Q: Which surface of the target, a Stenotrophomonas lysozyme, does this 75-residue minibinder cover?

Target: MAQITPQQAGGVNVVAFLDMLAWSEGTDNGKQSTKDRGYDVIVGGQLFNGYRDHPRVLVDLPKLKIQSTGAGRYQLLRRYYDAYKKTLGLKDFSPLSQDLIALQQIRERRALPLIQAGKIPEAIKAVRNIWASLPGAGYGQHEHKLADLLAVYRKAGGTVAP

Starting binder: DEEDEAAWNSLSADARRRLLEFLGDDFGATPEAIGNIVRIVRDKNAPADEKSELHYVFREAFGYDGAARLLREIR

Here is the predicted structure of the unmutated complex.
């Protein structure tokens, strides 16, 4: 479960949506090793210690001959952490700071009212630009199916509008 | 390798600049790595897992619409 409260996030649906995102990114799915509900996970599945800063670890993607810095519950790249830390006036990479960044990204994509209204397929479409594990063009072995995402969202306490 | 370097050299100067700008800082991409990516995009027979990982990275780096535009330009 995300550490941000429903009151801070803007409702129970928003917290459930964050839990769905963590499941989608593979950090809080019952299979990933974690001491802290996915907040301490580095891309590739290793853990980091301490929330003073983004861990800034470069993890190899050998098939593409590049690296990634994705870290935390929602797999934030270090350059986006640096930008949002400044914009939101954050002092650390704590679980709450990670939730606040994800919430800000949701707001920027105009998805927050959609989530609050239970328009979850629409909200997923609005934020898929940010989280690559969400359904896109339908090609990806790394993409989850909408039905599976909705099931996770509902299990997390979210309501889907008719 | 030689094929990666050739693919990199086949790009317009503008395409090289844009790809290096977006992939170089956060993904550690070198010209050789970008050449490898270009070969994967252009290869009809590239393994499905390589194409899938490439789409994931491009969406993370450029967003959904940005990734689609760059893939069209590379082809």
């Amino acid at each position: 479960m995300a550490q941000i409260t429903p009151q801070q996030a803007g409702g129970v649906n928003v917290v459930a949506f964050l839990d769905m995102l963590a499941w989608s990114e593979g950090t809080d799915n019952g299979k990933q090793s974690t001491k802290d509900r996915g907040y301490d996970v580095i891309v590739g599945g290793q853990l980091f210690n301490g929330y003073r800063d983004h861990p800034r670890v470069l993890v190899d993607l050998p098939k593409l001959k590049i690296q990634s810095t994705g870290a935390g519950r929602y797999q934030l790249l270090r350059r986006y952490y640096d930008a949002y830390k400044k914009t939101l006036g954050l002092k650390d990479f704590s679980p709450l700071s990670q939730d606040l960044i994800a919430l800000q990204q949701i707001r920027e994509r105009r998805a927050l009212p959609l989530i609050q209204a239970g328009k979850i397929p629409e909200a997923i479409k609005a934020v898929r630009n940010i989280w690559a594990s969400l359904p896109g063009a339908g090609y990806g072995q790394h993409e989850h199916k909408l039905a599976d995402l909705l099931a996770v969202y509902r299990k997390a306490g979210g309501t889907v509008a008719p | 390798d030689e094929e990666d370097e050739a693919a990199w050299n086949s790009l317009s100067a503008d395409a090289r600049r844009r790809l290096l700008e977006f992939l170089g800082d956060d993904f550690g991409a070198t010209p050789e790595a970008i050449g490898n990516i270009v070969r994967i995009v252009r290869d009809k027979n590239a393994p499905a897992d390589e194409k899938s990982e490439l789409h994931y990275v491009f969406r993370e780096a450029f967003g959904y619409d940005g990734a689609a535009r760059l893939l069209r330009e590379i082809r």

A: It covers a stretch of strand and loop bearing target K63, L64 and I66, the region around E25, L77 and R79, and a patch from R128 to E143. All structures and binding outcomes here come from computation rather than experiment. Each variant is compared with the working design, the best binder so far.

Q: In which direction does the binder mutation E60K shift affinity?

A: Upward, by prediction. Binder E60, in helix 4, sits near the similarly negative target E25. Lysine turns that repulsion into a salt bridge, which plausibly explains the gain. It also hydrogen-bonds to the backbone of target Q75 and rests against L77. E60K enters the working design.

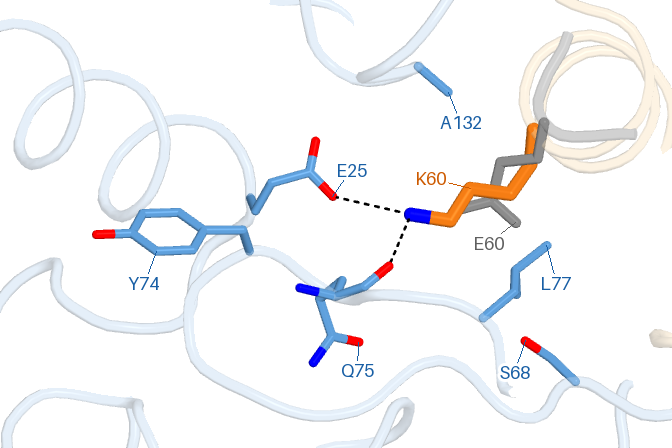
E60K near target E25, Q75 and L77, with the old side chain gray, the new one orange and target residues blue. Here and below, any dashes link polar atoms that lie close in one sampled model; only those that persist from model to model count as bonds in the text.

Q: How does E53S alter recognition of the target?

A: Predicted recognition worsens. Binder E53, in helix 4, lies against target K63 and L64 and hydrogen-bonds to the L64 backbone. Serine still touches L64 and bonds to target H142, but loses the backbone bond and K63, suggesting that reach matters.

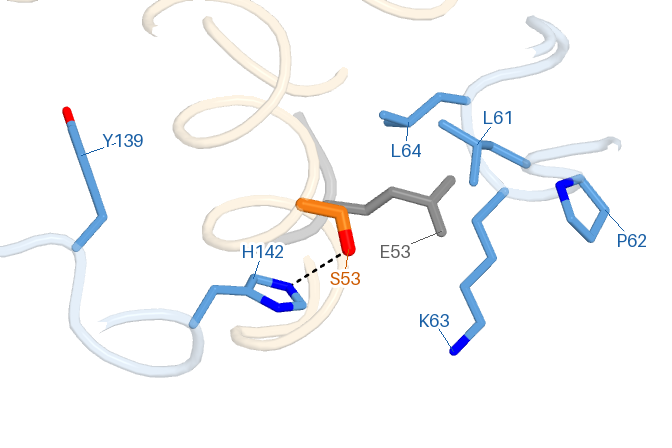
E53S with target K63, L64 and H142.

Q: Would D65S bind more weakly than the working design, or more strongly?

A: Probably neither, as the predictions are roughly equal. Binder D65, in helix 5, bonds through its backbone to target N129, while serine has no lasting target contact. The loss has no evident cost in this design, and D65 stays.

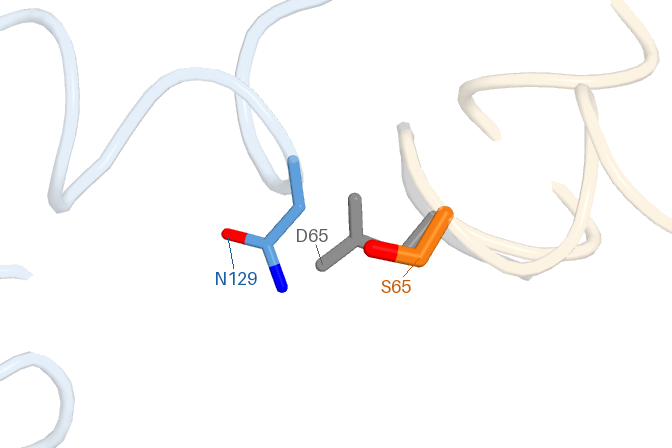
D65S beside target N129.

Q: Does Y64S bind less or more avidly?

A: About equally, as modelled. Binder Y64, in helix 5, spreads over target R128, N129, G136 and A137. Serine touches only N129, but its side-chain hydrogen bond there may offset the lost surface. The working design keeps tyrosine.

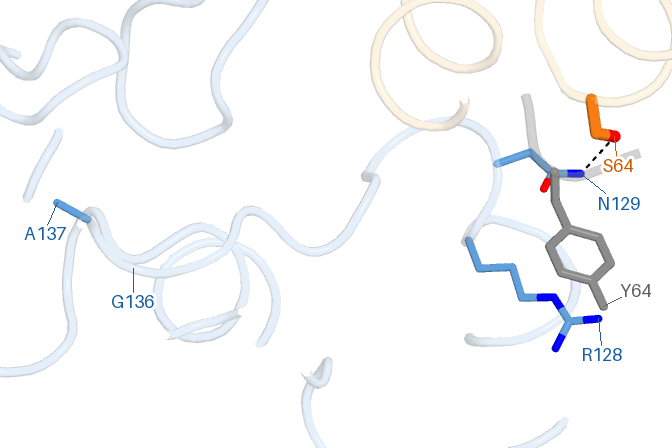
Y64S with target R128, N129, G136 and A137.

Q: Does L54R bind more tightly?

A: No, predicted binding is weaker. Binder L54, in helix 4, meets target L64, a pairing of nonpolar side chains that a charge would probably disturb. The arginine variant cannot be placed reliably on the target, so its contacts are unknown.

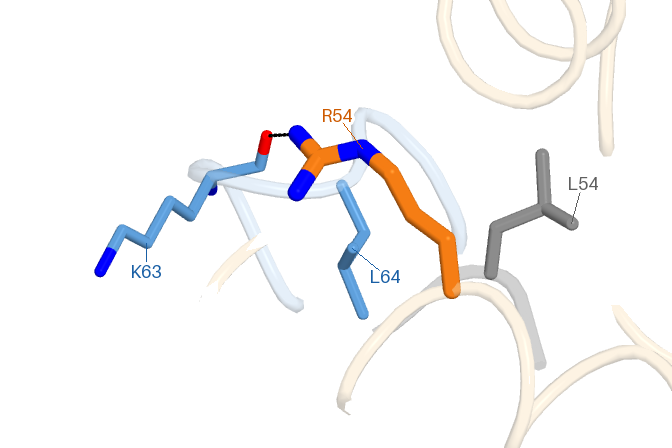
L54R near target K63 and L64.

Q: Is E50Q worth synthesizing for tighter binding?

A: Likely yes, since predicted binding improves. Binder E50, in helix 4, leans on target K63. Glutamine keeps that contact and adds a hydrogen bond to the K63 backbone, presumably because an amide can donate one where a carboxylate cannot. Binder N36 also gains a bond to the backbone of target L64. E50Q is carried forward.

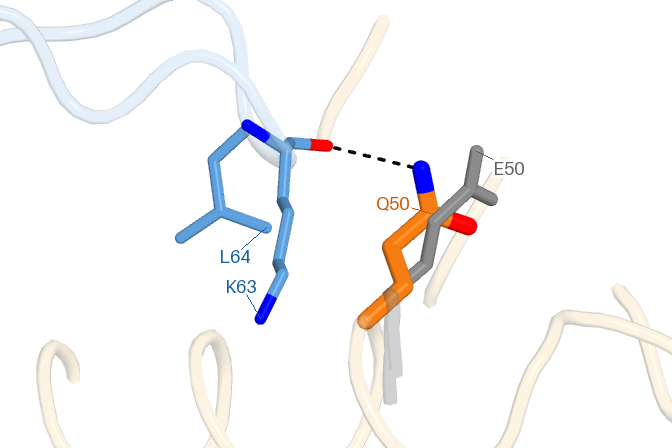
E50Q near target K63 and L64.

Q: Which way does D49W move affinity?

A: Sharply downward, by prediction. Binder D49, in helix 4, forms a salt bridge with target K63. Tryptophan removes the charge and adds considerable bulk. Either could hurt, and there is no dependable model of the complex to separate them.

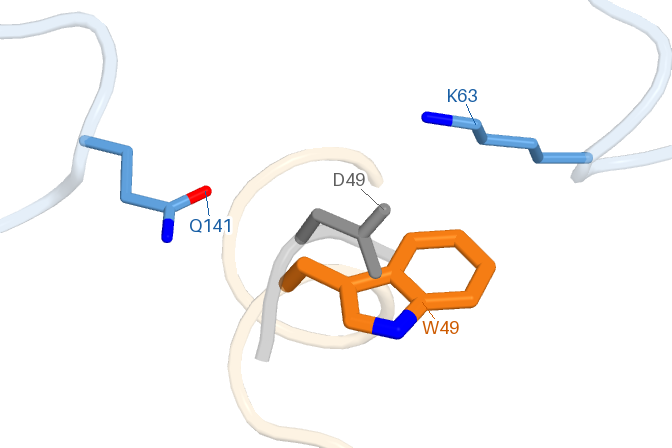
D49W with target K63 and Q141.

Q: What does L54K do to recognition?

A: Modelled recognition becomes far worse. Lysine replaces the leucine that touches target L64, and no trustworthy bound arrangement emerges. Together with L54R, this suggests that a long, positive side chain is unwelcome beside target L64 and the positive K63.

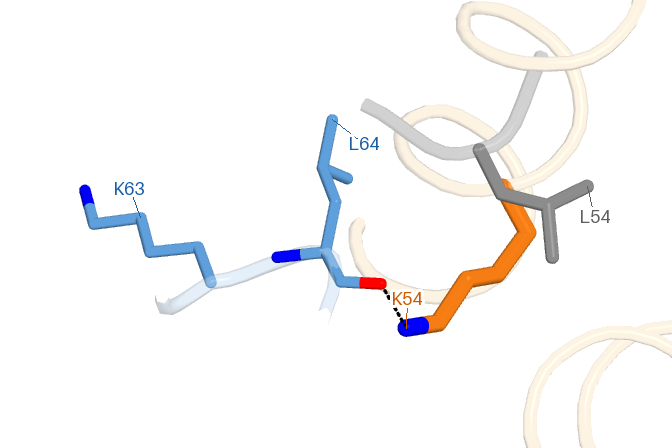
L54K near target K63 and L64.

Q: Would D25W be a weaker binder or a stronger one?

A: Much weaker, the prediction says. Binder D25, in helix 2, bonds through its backbone to target R78, and its negative charge probably suits target R78 and R79. The tryptophan variant's placement is uncertain, so lost charge and added bulk both remain possible causes.

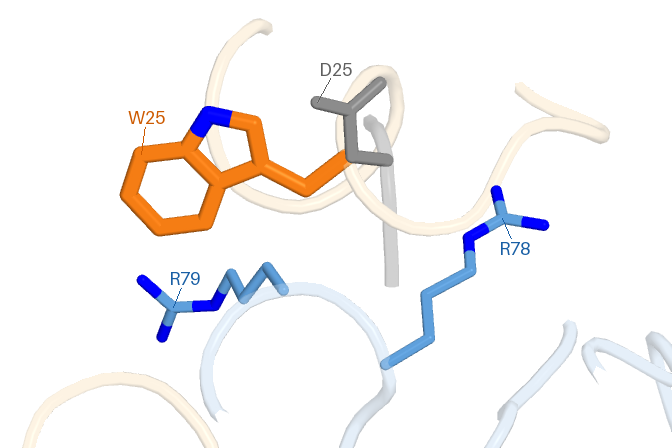
D25W beside target R78 and R79.

Q: Is binding less or more avid with K60I?

A: Less avid, as computed. Isoleucine still touches target L77 and gains a backbone bond to Y80, but loses the salt bridge to E25 and the bond to Q75. Contacts elsewhere shift too, yet lysine's lead over both glutamate and isoleucine points to a preference for positive charge.

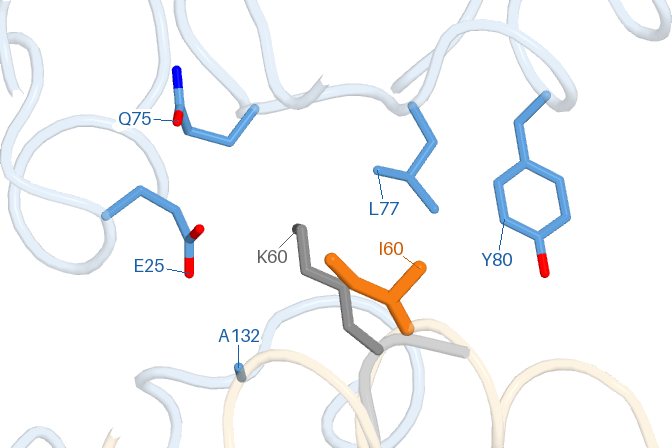
K60I with target E25, Q75, L77 and Y80.

Q: Does H55F tighten binding?

A: No, binding is expected to weaken. Either ring at this helix 4 position rests against target Y139, so the local contacts do not explain the result. Elsewhere, hydrogen bonds from binder D26 to target T69 and from binder N36 to target L64 disappear, which may contribute.

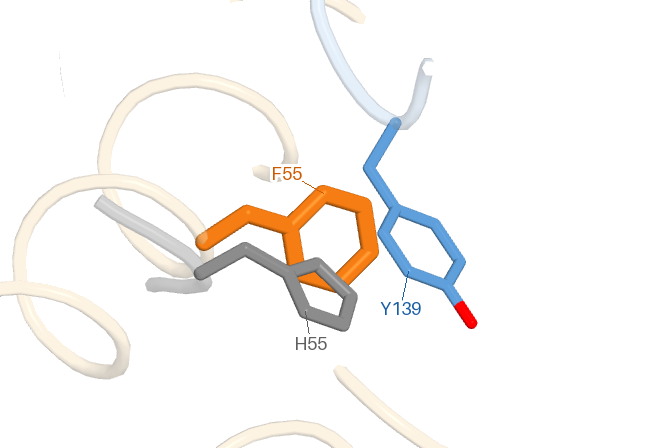
H55F beside target Y139.

Q: If I want higher affinity, is Y64K worth making?

A: No, it is predicted to bind worse. Lysine keeps contact with target N129 but gives up the tyrosine's wider coverage and hydrogen bonds, and brings a positive charge near target R128. Since serine is tolerated in an earlier working design, repulsion seems a likelier cause than loss of the ring alone.

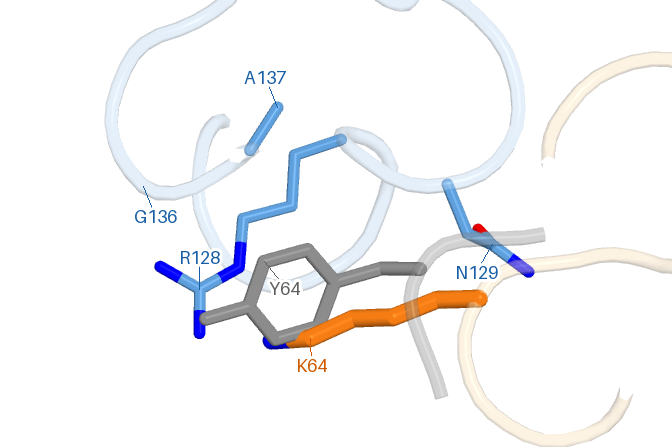
Y64K with target R128, N129, G136 and A137.

Q: In which direction does F27M shift affinity?

A: Downward, by prediction. Binder F27, in a loop, nestles against target I66, Q67, S68 and L77. Methionine keeps the backbone pairing with Q67 but loses S68, and neighbouring binder D26 loses its bonds to target T69. The rigid ring may hold this loop in place better than a flexible chain.

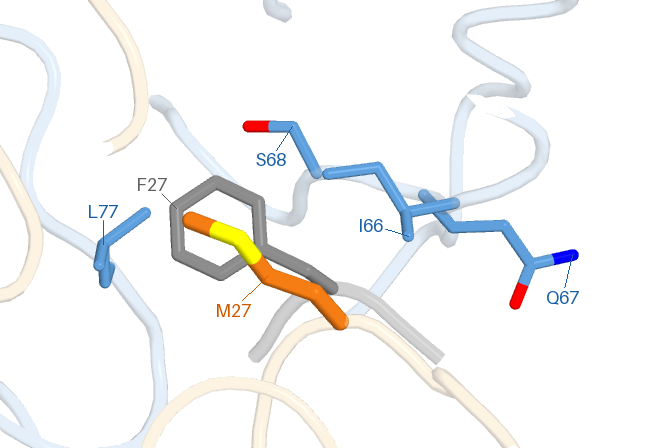
F27M with target I66, Q67, S68 and L77.

Q: How does I37L change recognition?

A: Predicted recognition improves greatly. In the working design, binder I37, in helix 3, touches only target I66, whereas leucine reaches both L64 and I66. The side chains are equal in size but branch differently, so a better fit to this nonpolar patch is the likely reason. Binder D65 also gains a backbone bond to target N129. I37L joins the working design.

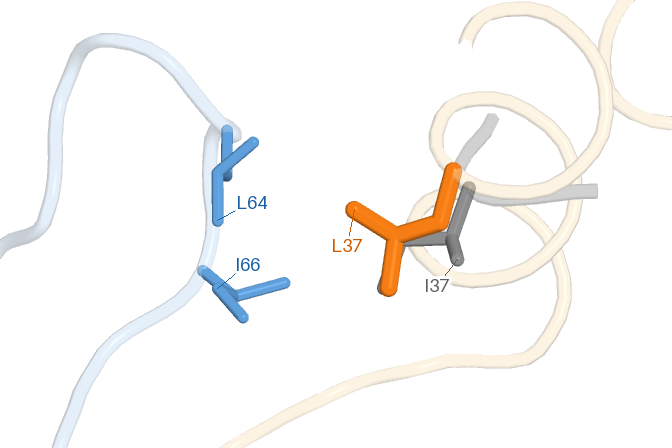
I37L near target L64 and I66.

Q: Would E53A bind more weakly or more strongly?

A: More weakly, as modelled. Alanine keeps target L64 and makes a backbone bond to H142, but no longer reaches K63, and binder L54 parts from target L64. As with serine, a bond to H142 does not appear to repay the shortening.

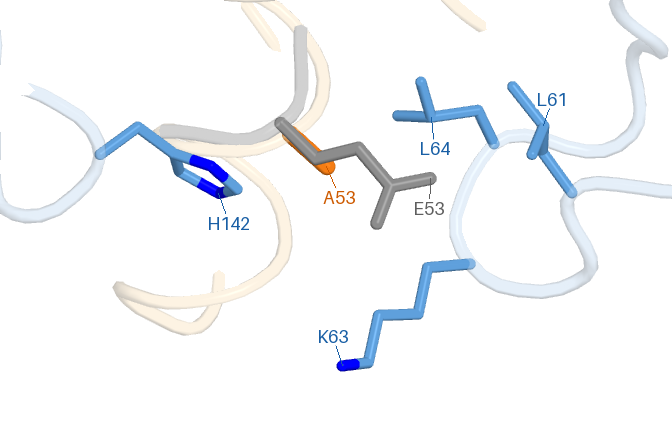
E53A with target K63, L64 and H142.

Q: Does Y56F make binding less or more avid?

A: Less avid, by prediction. Binder Y56, in helix 4, hydrogen-bonds to target E25. Phenylalanine still lies against target A132 and S133 but loses that bond and the contact with H142. Only the hydroxyl differs, so its polar interaction probably matters.

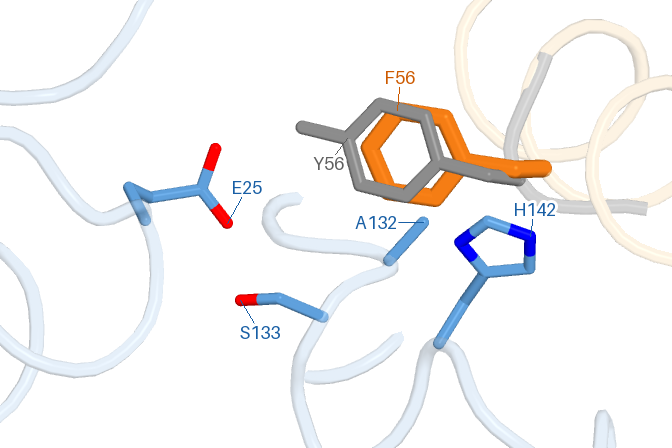
Y56F with target E25, A132, S133 and H142.

Q: On the present working design, does D65S bind more tightly?

A: No, here predicted binding is weaker. The backbone bond to target N129 gives way to a glancing contact, and binder K60 no longer rests against target Q75. The same mutation is neutral before E50Q and I37L, so its cost seems to depend on the surrounding interface.

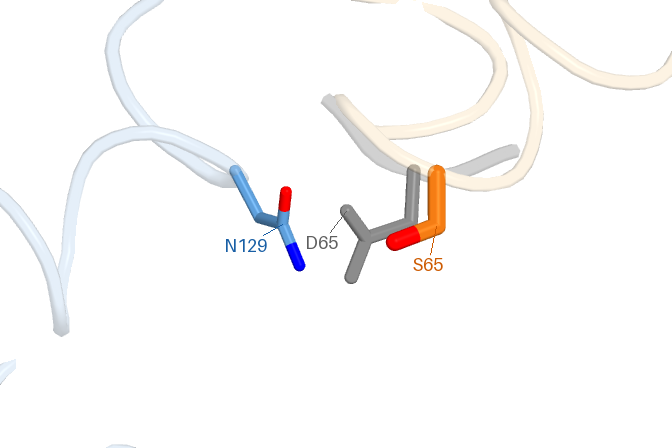
D65S beside target N129.

Q: Is the reversal Q50E worth synthesizing for tighter binding?

A: No, it is expected to bind far worse. Glutamate touches target K63 but loses glutamine's hydrogen bond to that residue's backbone, and binder E53 also loses contact with K63. Both directions of this swap favor the amide, despite the nearby positive charge.

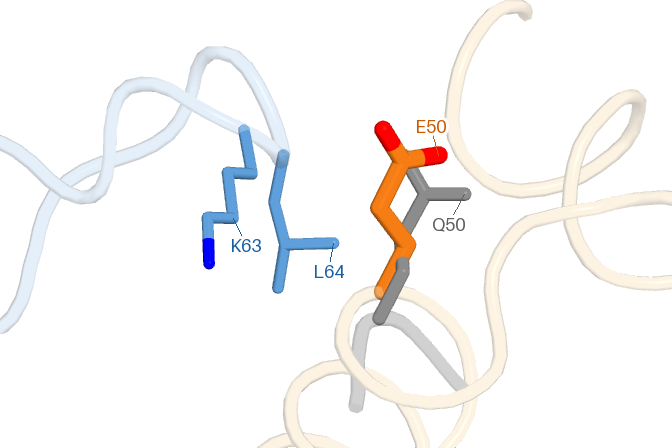
Q50E near target K63 and L64.

Q: Which way does E53D move affinity?

A: Steeply downward, by prediction. Aspartate forms a salt bridge with target K63 and still touches L64, yet binder D49 no longer lies snugly against K63, nor binder L54 against L64. The shorter acid may gain its charge pair at the expense of the surrounding fit. Serine, alanine and aspartate all suggest that glutamate's length matters.

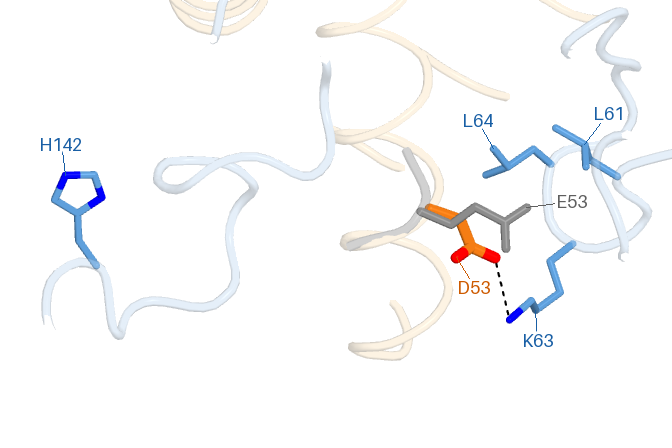
E53D with target K63, L64 and H142.

Q: Which design is best overall?

A: The one carrying I37L/E50Q/E60K. Its predicted binding is far better than the starting binder's, and its interface is modelled with confidence.

Its sequence is: DEEDEAAWNSLSADARRRLLEFLGDDFGATPEAIGNLVRIVRDKNAPADQKSELHYVFRKAFGYDGAARLLREIR

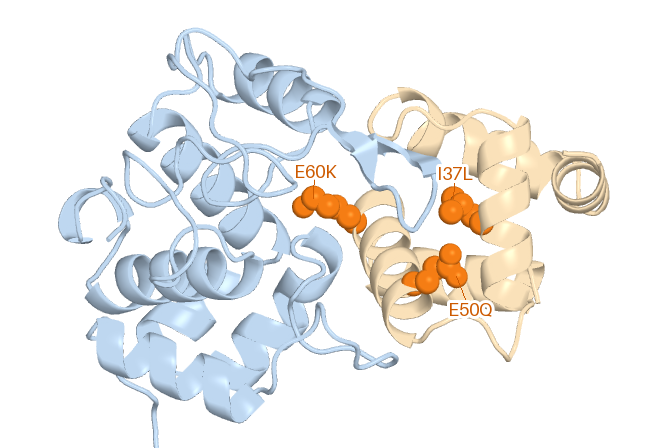
The whole final complex, with the target pale blue, the binder pale orange and the side chains of I37L/E50Q/E60K as orange spheres.

Q: What does this target want from a binder?

A: The predictions favor well-fitted nonpolar side chains over target L64 and I66, supplied by binder L37, L54 and V57, with the ring of binder F27 spanning target I66 and L77. Around target K63, they favor an acid at binder position 49, an amide at 50 and the full length of glutamate at 53. Target E25 is best met by the positive charge of binder K60 and the hydroxyl of Y56.

Elsewhere, they favor keeping binder D25 by target R78, binder H55 by target Y139 and binder D65 by target N129. Binder position 64 appears to accept tyrosine or serine.

On the binder, the predictions argue against positive charge at 54 or 64, tryptophan at 25 or 49, glutamate at 50 or 60, and shorter side chains at 53. They also disfavor trading the polar groups at 55, 56 or 60 for purely nonpolar ones.